Client: The target is the flagellar protein FliT from Chromatiales.

Target sequence: MSRAKANSVQVSSMSGGRSQALDALLENSLKMLRLAESEDWLDVIQTGILRKQMIDDFFETPVSAGEENDVARVLRRMLQINEEIEEMAVHSRGGLGENIGAIQQGRRAVTAYSENTASALARGSLE

Starting minibinder: MSRRRRSRRERREALADRRTPLGISFSDLFDQLVGYFRLVEAGLDMPEEIERVRRQLRRQFPDVPLSEILADVAEELGPDFSAVGDYYDRLLD

Consultant: All structures and binding effects here are predicted, not measured.

Client: What does V53I do in the binder's third helix?

Consultant: Predicted affinity falls. V53 rests against target L79, whereas isoleucine finds no steady partner and the binder docks differently. The starting design remains the running best.

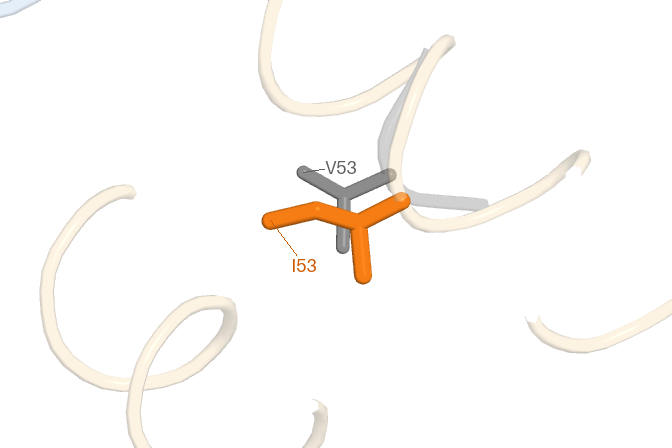
V53I, with the old side chain gray and the new one orange; target residues, blue when drawn, are out of range here. Only one of the repeated predictions is pictured each time, with dashes for its possible hydrogen bonds; the text counts only contacts that most of the models share.

Client: And D17E, in a binder loop?

Consultant: Predicted affinity is about the same. Neither acid makes steady contact with the target, though binder E49 loses its packing against target L79. D17 stays.

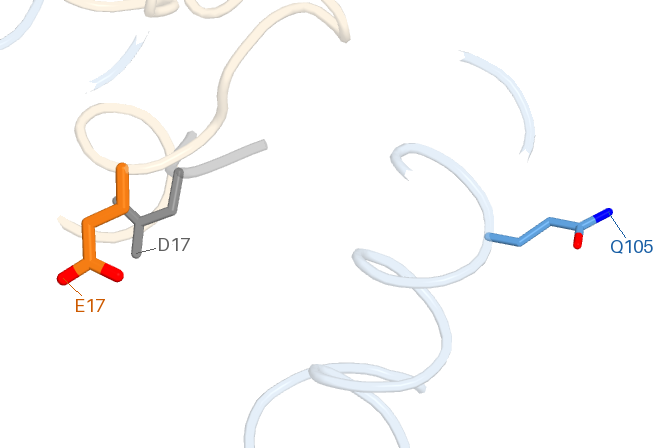
D17E with target Q105.

Client: What about loop mutations I24M and M46E, with Q60N in helix 3?

Consultant: This mutant is a far poorer predicted binder, with no reliable docking. Originally, I24 meets target N82, M46 meets target A72 and R76, and Q60 grazes target E86. Putting a charge in place of methionine's nonpolar packing may be costly, but no single mutation can be blamed.

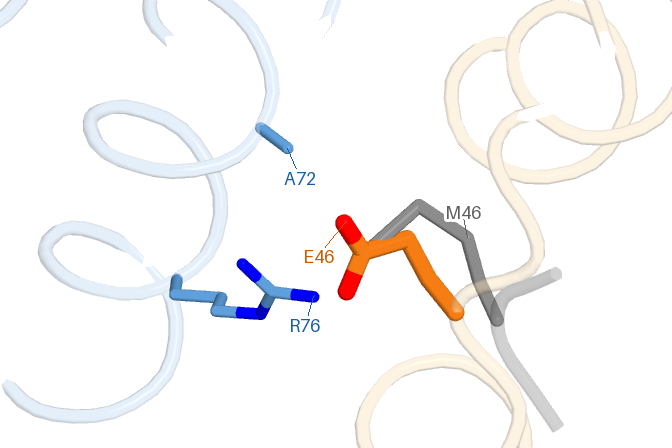
M46E with target A72 and R76.

Client: How does Q56E fare in helix 3?

Consultant: Predicted affinity falls sharply, and no convincing complex emerges. Q56 only brushes target L79, N82, E83 and E86. Two of those are acids, so an added negative charge is probably repelled.

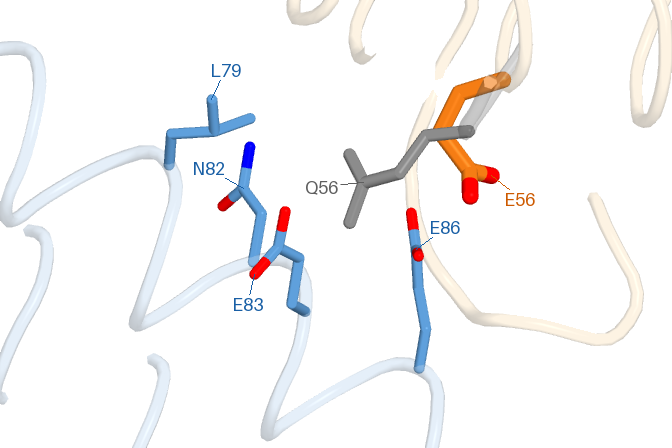
Q56E with target L79, N82, E83 and E86.

Client: Suppose L22R in a loop joins D28Q and E49Q in the helices?

Consultant: The result is a much poorer predicted binder whose placement is uncertain. L22 normally lies against target E86 and A89, while D28 and E49 form salt bridges with target R51 and R76, respectively. Neutralizing both acids plausibly hurts, although the new arginine could contribute.

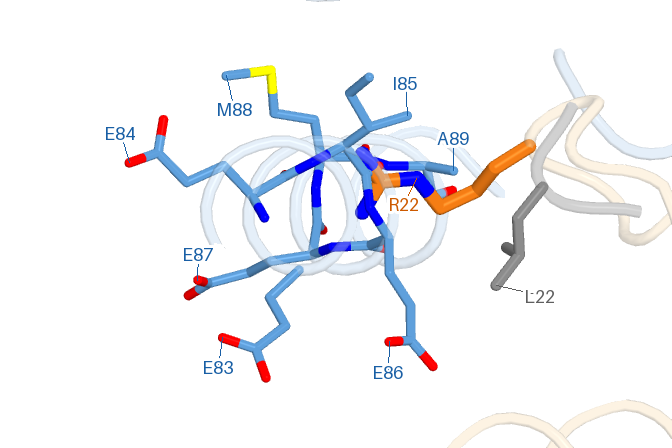
L22R with target I85, E86, A89 and their neighbors.

Client: What happens with R19Q in a loop, plus V53M and R58E in helix 3?

Consultant: Predicted affinity rises greatly, and all three enter the running best. Methionine keeps valine's contact with target L79. R19 skims target I45 and I49, Q19 only I45, and position 58 has no steady partner either way. Flexible methionine may fit better than branched valine or isoleucine, but the contacts neither explain the gain nor single out a mutation.

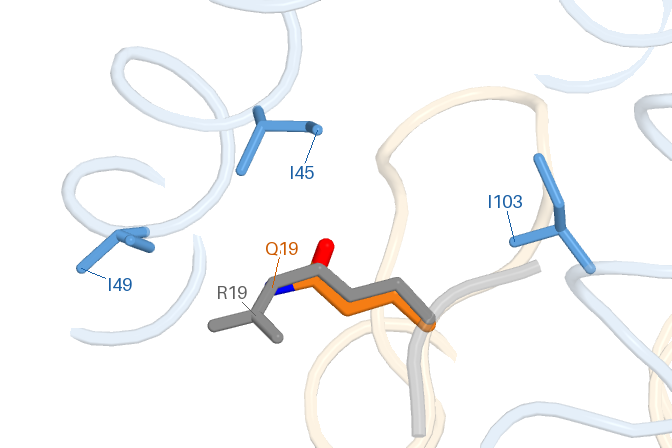
R19Q with target I45, I49 and I103.

Client: And the loop mutation L22A alone?

Consultant: It gives a better predicted binder and is carried forward. Where leucine touches target E86 and A89, alanine touches I85 and E86 and hydrogen-bonds to E86 through its backbone. Binder T20 also gains a hydrogen bond to that glutamate, while binder R59 loses its salt bridge to it. The smaller side chain may let the loop settle closer.

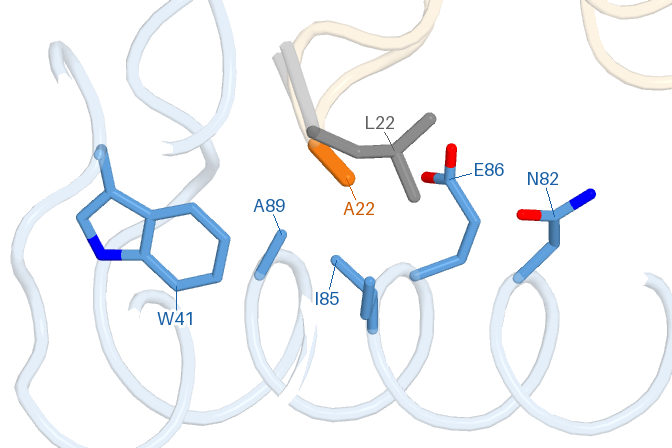
L22A with target W41, N82, I85, E86 and A89.

Client: What of T20S and L44Q in loops, with L70A in helix 4?

Consultant: Predicted affinity holds roughly level, so none is kept. Q44 retains leucine's contact with target E68 and adds a hydrogen bond to target N69. However, binder positions 20 and 22 lose their hydrogen bonds to target E86, and binder D31 its salt bridge to target K52. Position 70 has no steady contact before or after. Gains and losses may cancel.

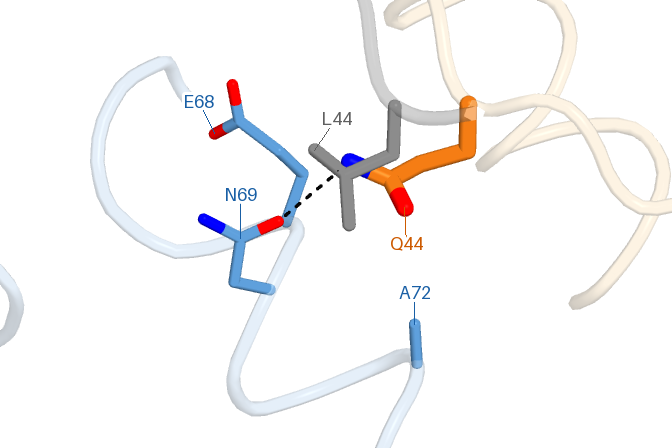
L44Q with target E68, N69 and A72.

Client: How about loop mutations G23S and I24F, with R52E in helix 3?

Consultant: There is little change in predicted affinity, and the running best stands. The binder shifts, with F24 reaching target M32 and I85 as well as N82, while S23 makes only glancing contacts. At position 52, a salt bridge with target E83 becomes a meeting of like charges, perhaps offsetting the extra aromatic packing.

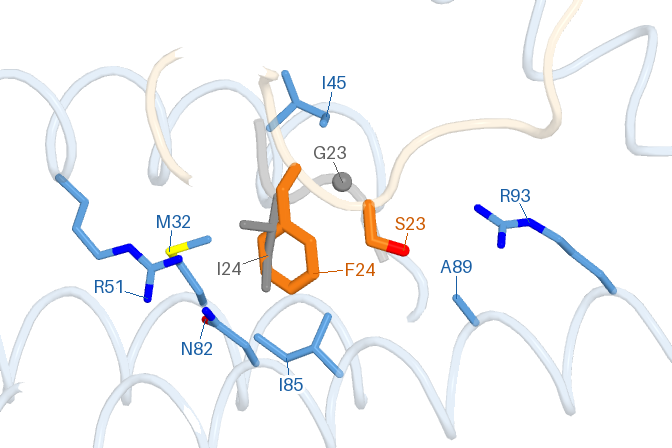
I24F and G23S with target M32, I45, N82, I85 and A89.

Client: What follows from A22Y in the loop, with L29N and L39E in helix 2?

Consultant: Predicted affinity falls steeply, leaving no dependable binding mode. L39 ordinarily sits among target V63, E68, V71 and A72, a mostly nonpolar patch with one acid, which should suit glutamate badly. Tyrosine might also crowd A22's place by target I85 and E86, and L29, which hardly reaches target N82, might support the binder's fold. These effects cannot be separated.

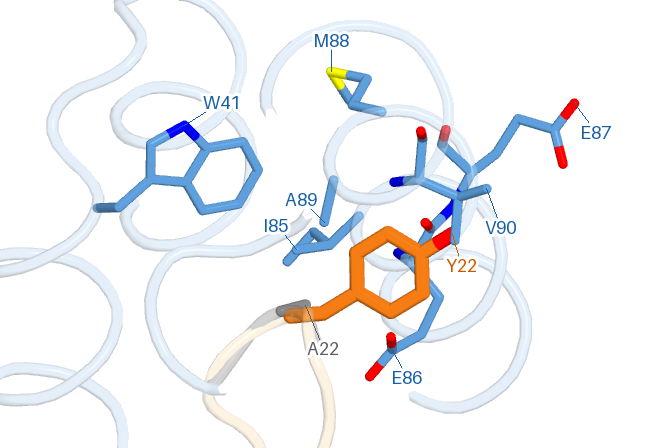
A22Y with target W41, I85, E86 and A89.

Client: And A42I in helix 2?

Consultant: That is a far poorer predicted binder. A42 just grazes target E68, but I42 lies against target V44, I45, G48 and I49, with a backbone hydrogen bond to target R51, in a different docking arrangement. The original arrangement may lack room for isoleucine.

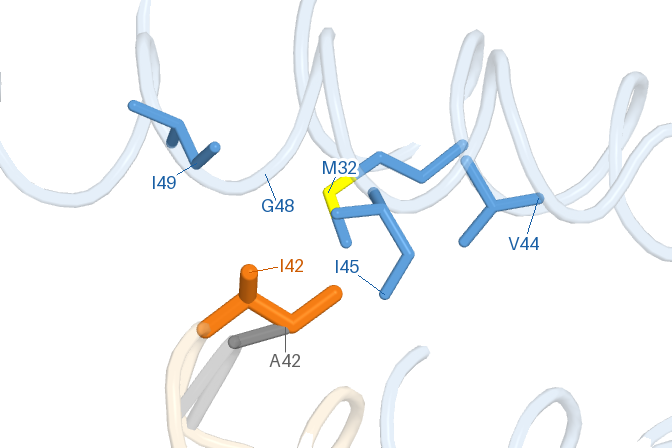
A42I with target M32, V44, I45, G48 and I49.

Client: What does V84P do in its loop?

Consultant: Predicted affinity rises, making this mutant the running best. Neither residue has a steady target contact. Elsewhere, binder Q32 gains packing with target I55 and binder L39 with target L75, while binder D31 loses packing with target K52. Proline may help by restricting the loop's backbone, but that is an inference.

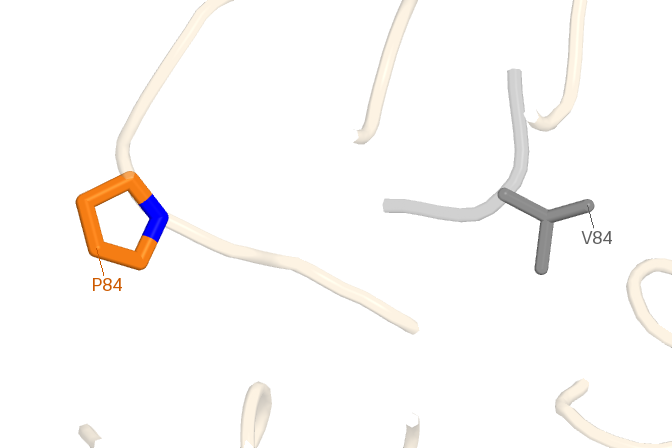
V84P, with no target residue near enough to draw.

Client: What about T20S by itself?

Consultant: Predicted affinity hardly moves, so T20 stays. Serine, lacking threonine's methyl group, gives up the hydrogen bond and packing with target E86. Binder R59 and Q60 engage that glutamate instead, possibly compensating.

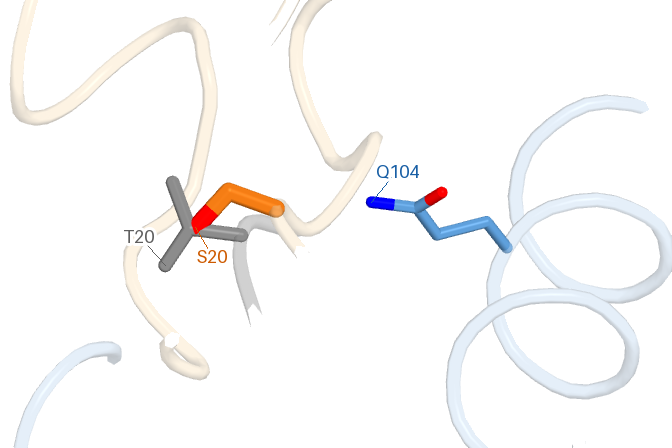
T20S with target Q104.

Client: And L39V in helix 2?

Consultant: It is a comparable predicted binder and is not adopted. Leucine touches target V63, E68, V71, A72 and L75, while the shorter valine reaches only V71. New packing by binder L44 and E49 may make up the difference, so a smaller nonpolar residue seems acceptable here.

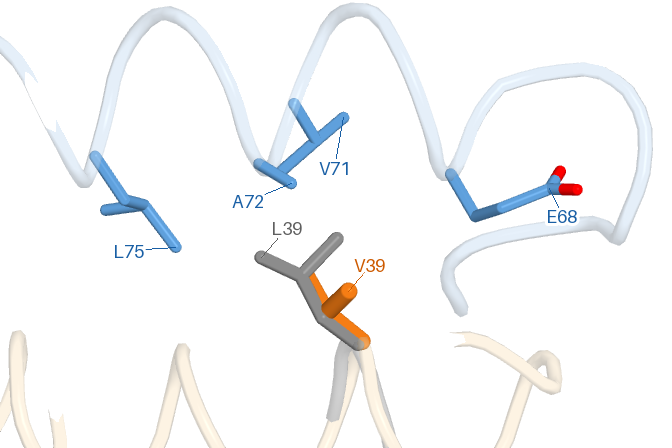
L39V with target E68, V71, A72 and L75.

Client: Back in the loop, how does T20H fare?

Consultant: Predicted affinity is essentially unchanged, and threonine is retained. Histidine has no steady partner, the binder shifts, and positions 20 and 22 lose their hydrogen bonds to target E86. Binder Q56 gains one to the backbone of target N82. As with serine, the loop's bonds appear replaceable.

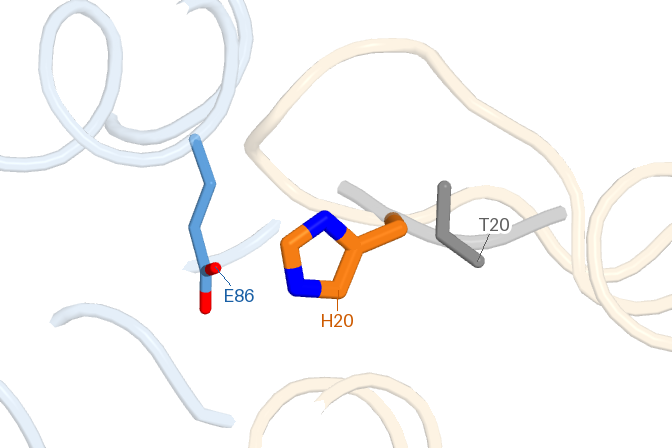
T20H with target E86.

Client: What about S25A, further along that loop?

Consultant: Predicted affinity falls a long way. S25 scarcely contacts target K52, and alanine has no steady contact. Yet the binder shifts, separating its T20 from target E86 and its A22 from target I85. Serine's hydroxyl may organize the loop leading into helix 2, since its target contact alone cannot explain the loss.

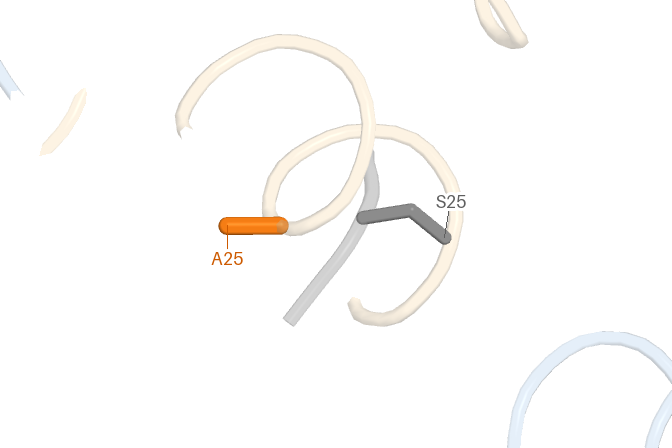
S25A, with no target residue in drawing range.

Client: And D28W in helix 2?

Consultant: The mutant is a much poorer predicted binder and cannot be placed with confidence. D28 forms a salt bridge with target R51 and lies against target K52. Tryptophan removes the complementary charge and adds bulk, either of which could disrupt this basic patch.

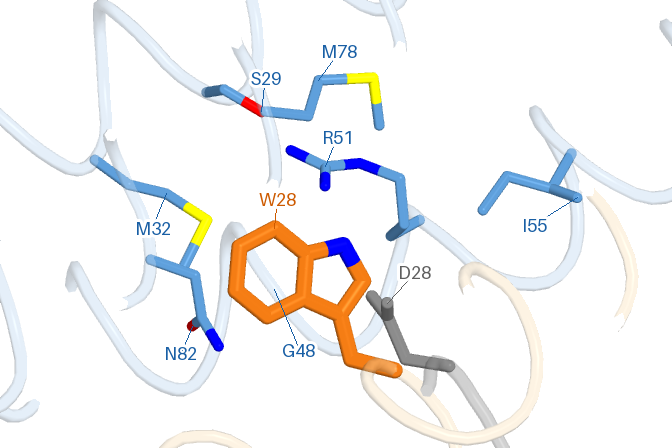
D28W with target M32, G48, R51, I55, M78 and N82.

Client: Which design is best overall?

Consultant: The one carrying R19Q, L22A, V53M, R58E and V84P. It is a far better predicted binder than the start, with a confidently modelled interface.

Final sequence: MSRRRRSRRERREALADRQTPAGISFSDLFDQLVGYFRLVEAGLDMPEEIERMRRQLERQFPDVPLSEILADVAEELGPDFSAPGDYYDRLLD

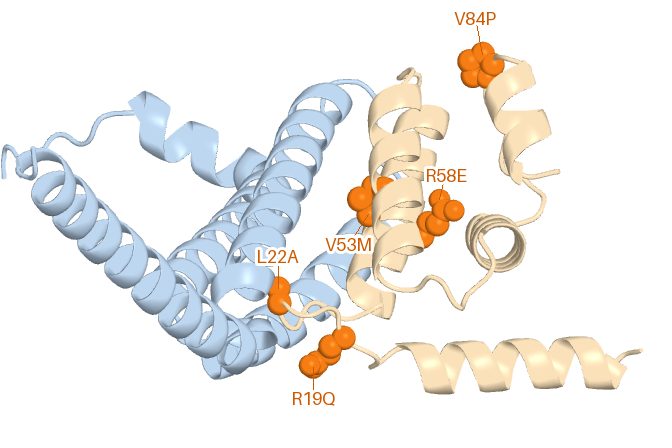
The final complex, with the target pale blue, the binder pale orange and side chains that differ from the start as orange spheres.

Client: So what does this target want from a binder?

Consultant: The predictions favor nonpolar packing bordered by complementary charges. In binder helix 2, acidic D28 and D31 pair with target R51 and K52. The amide of binder Q32 hydrogen-bonds to target N82, aromatic Y36 meets target L75, and a nonpolar residue at 39, leucine or valine, covers target V71. In helix 3, M53 rests on target L79, while E49 and R52 pair with target R76 and E83. Several of these roles rest on modelled contacts alone.

In the binder's loops, the predictions favor small alanine at 22, serine at 25 and proline at 84, while position 20 tolerates serine or histidine. They disfavor glutamate at 56 beside the target's acids, tryptophan at 28 and isoleucine at 42 or 53. Acids at 39 or 46 and large residues at 22 also look risky, though that evidence comes only from combined mutations.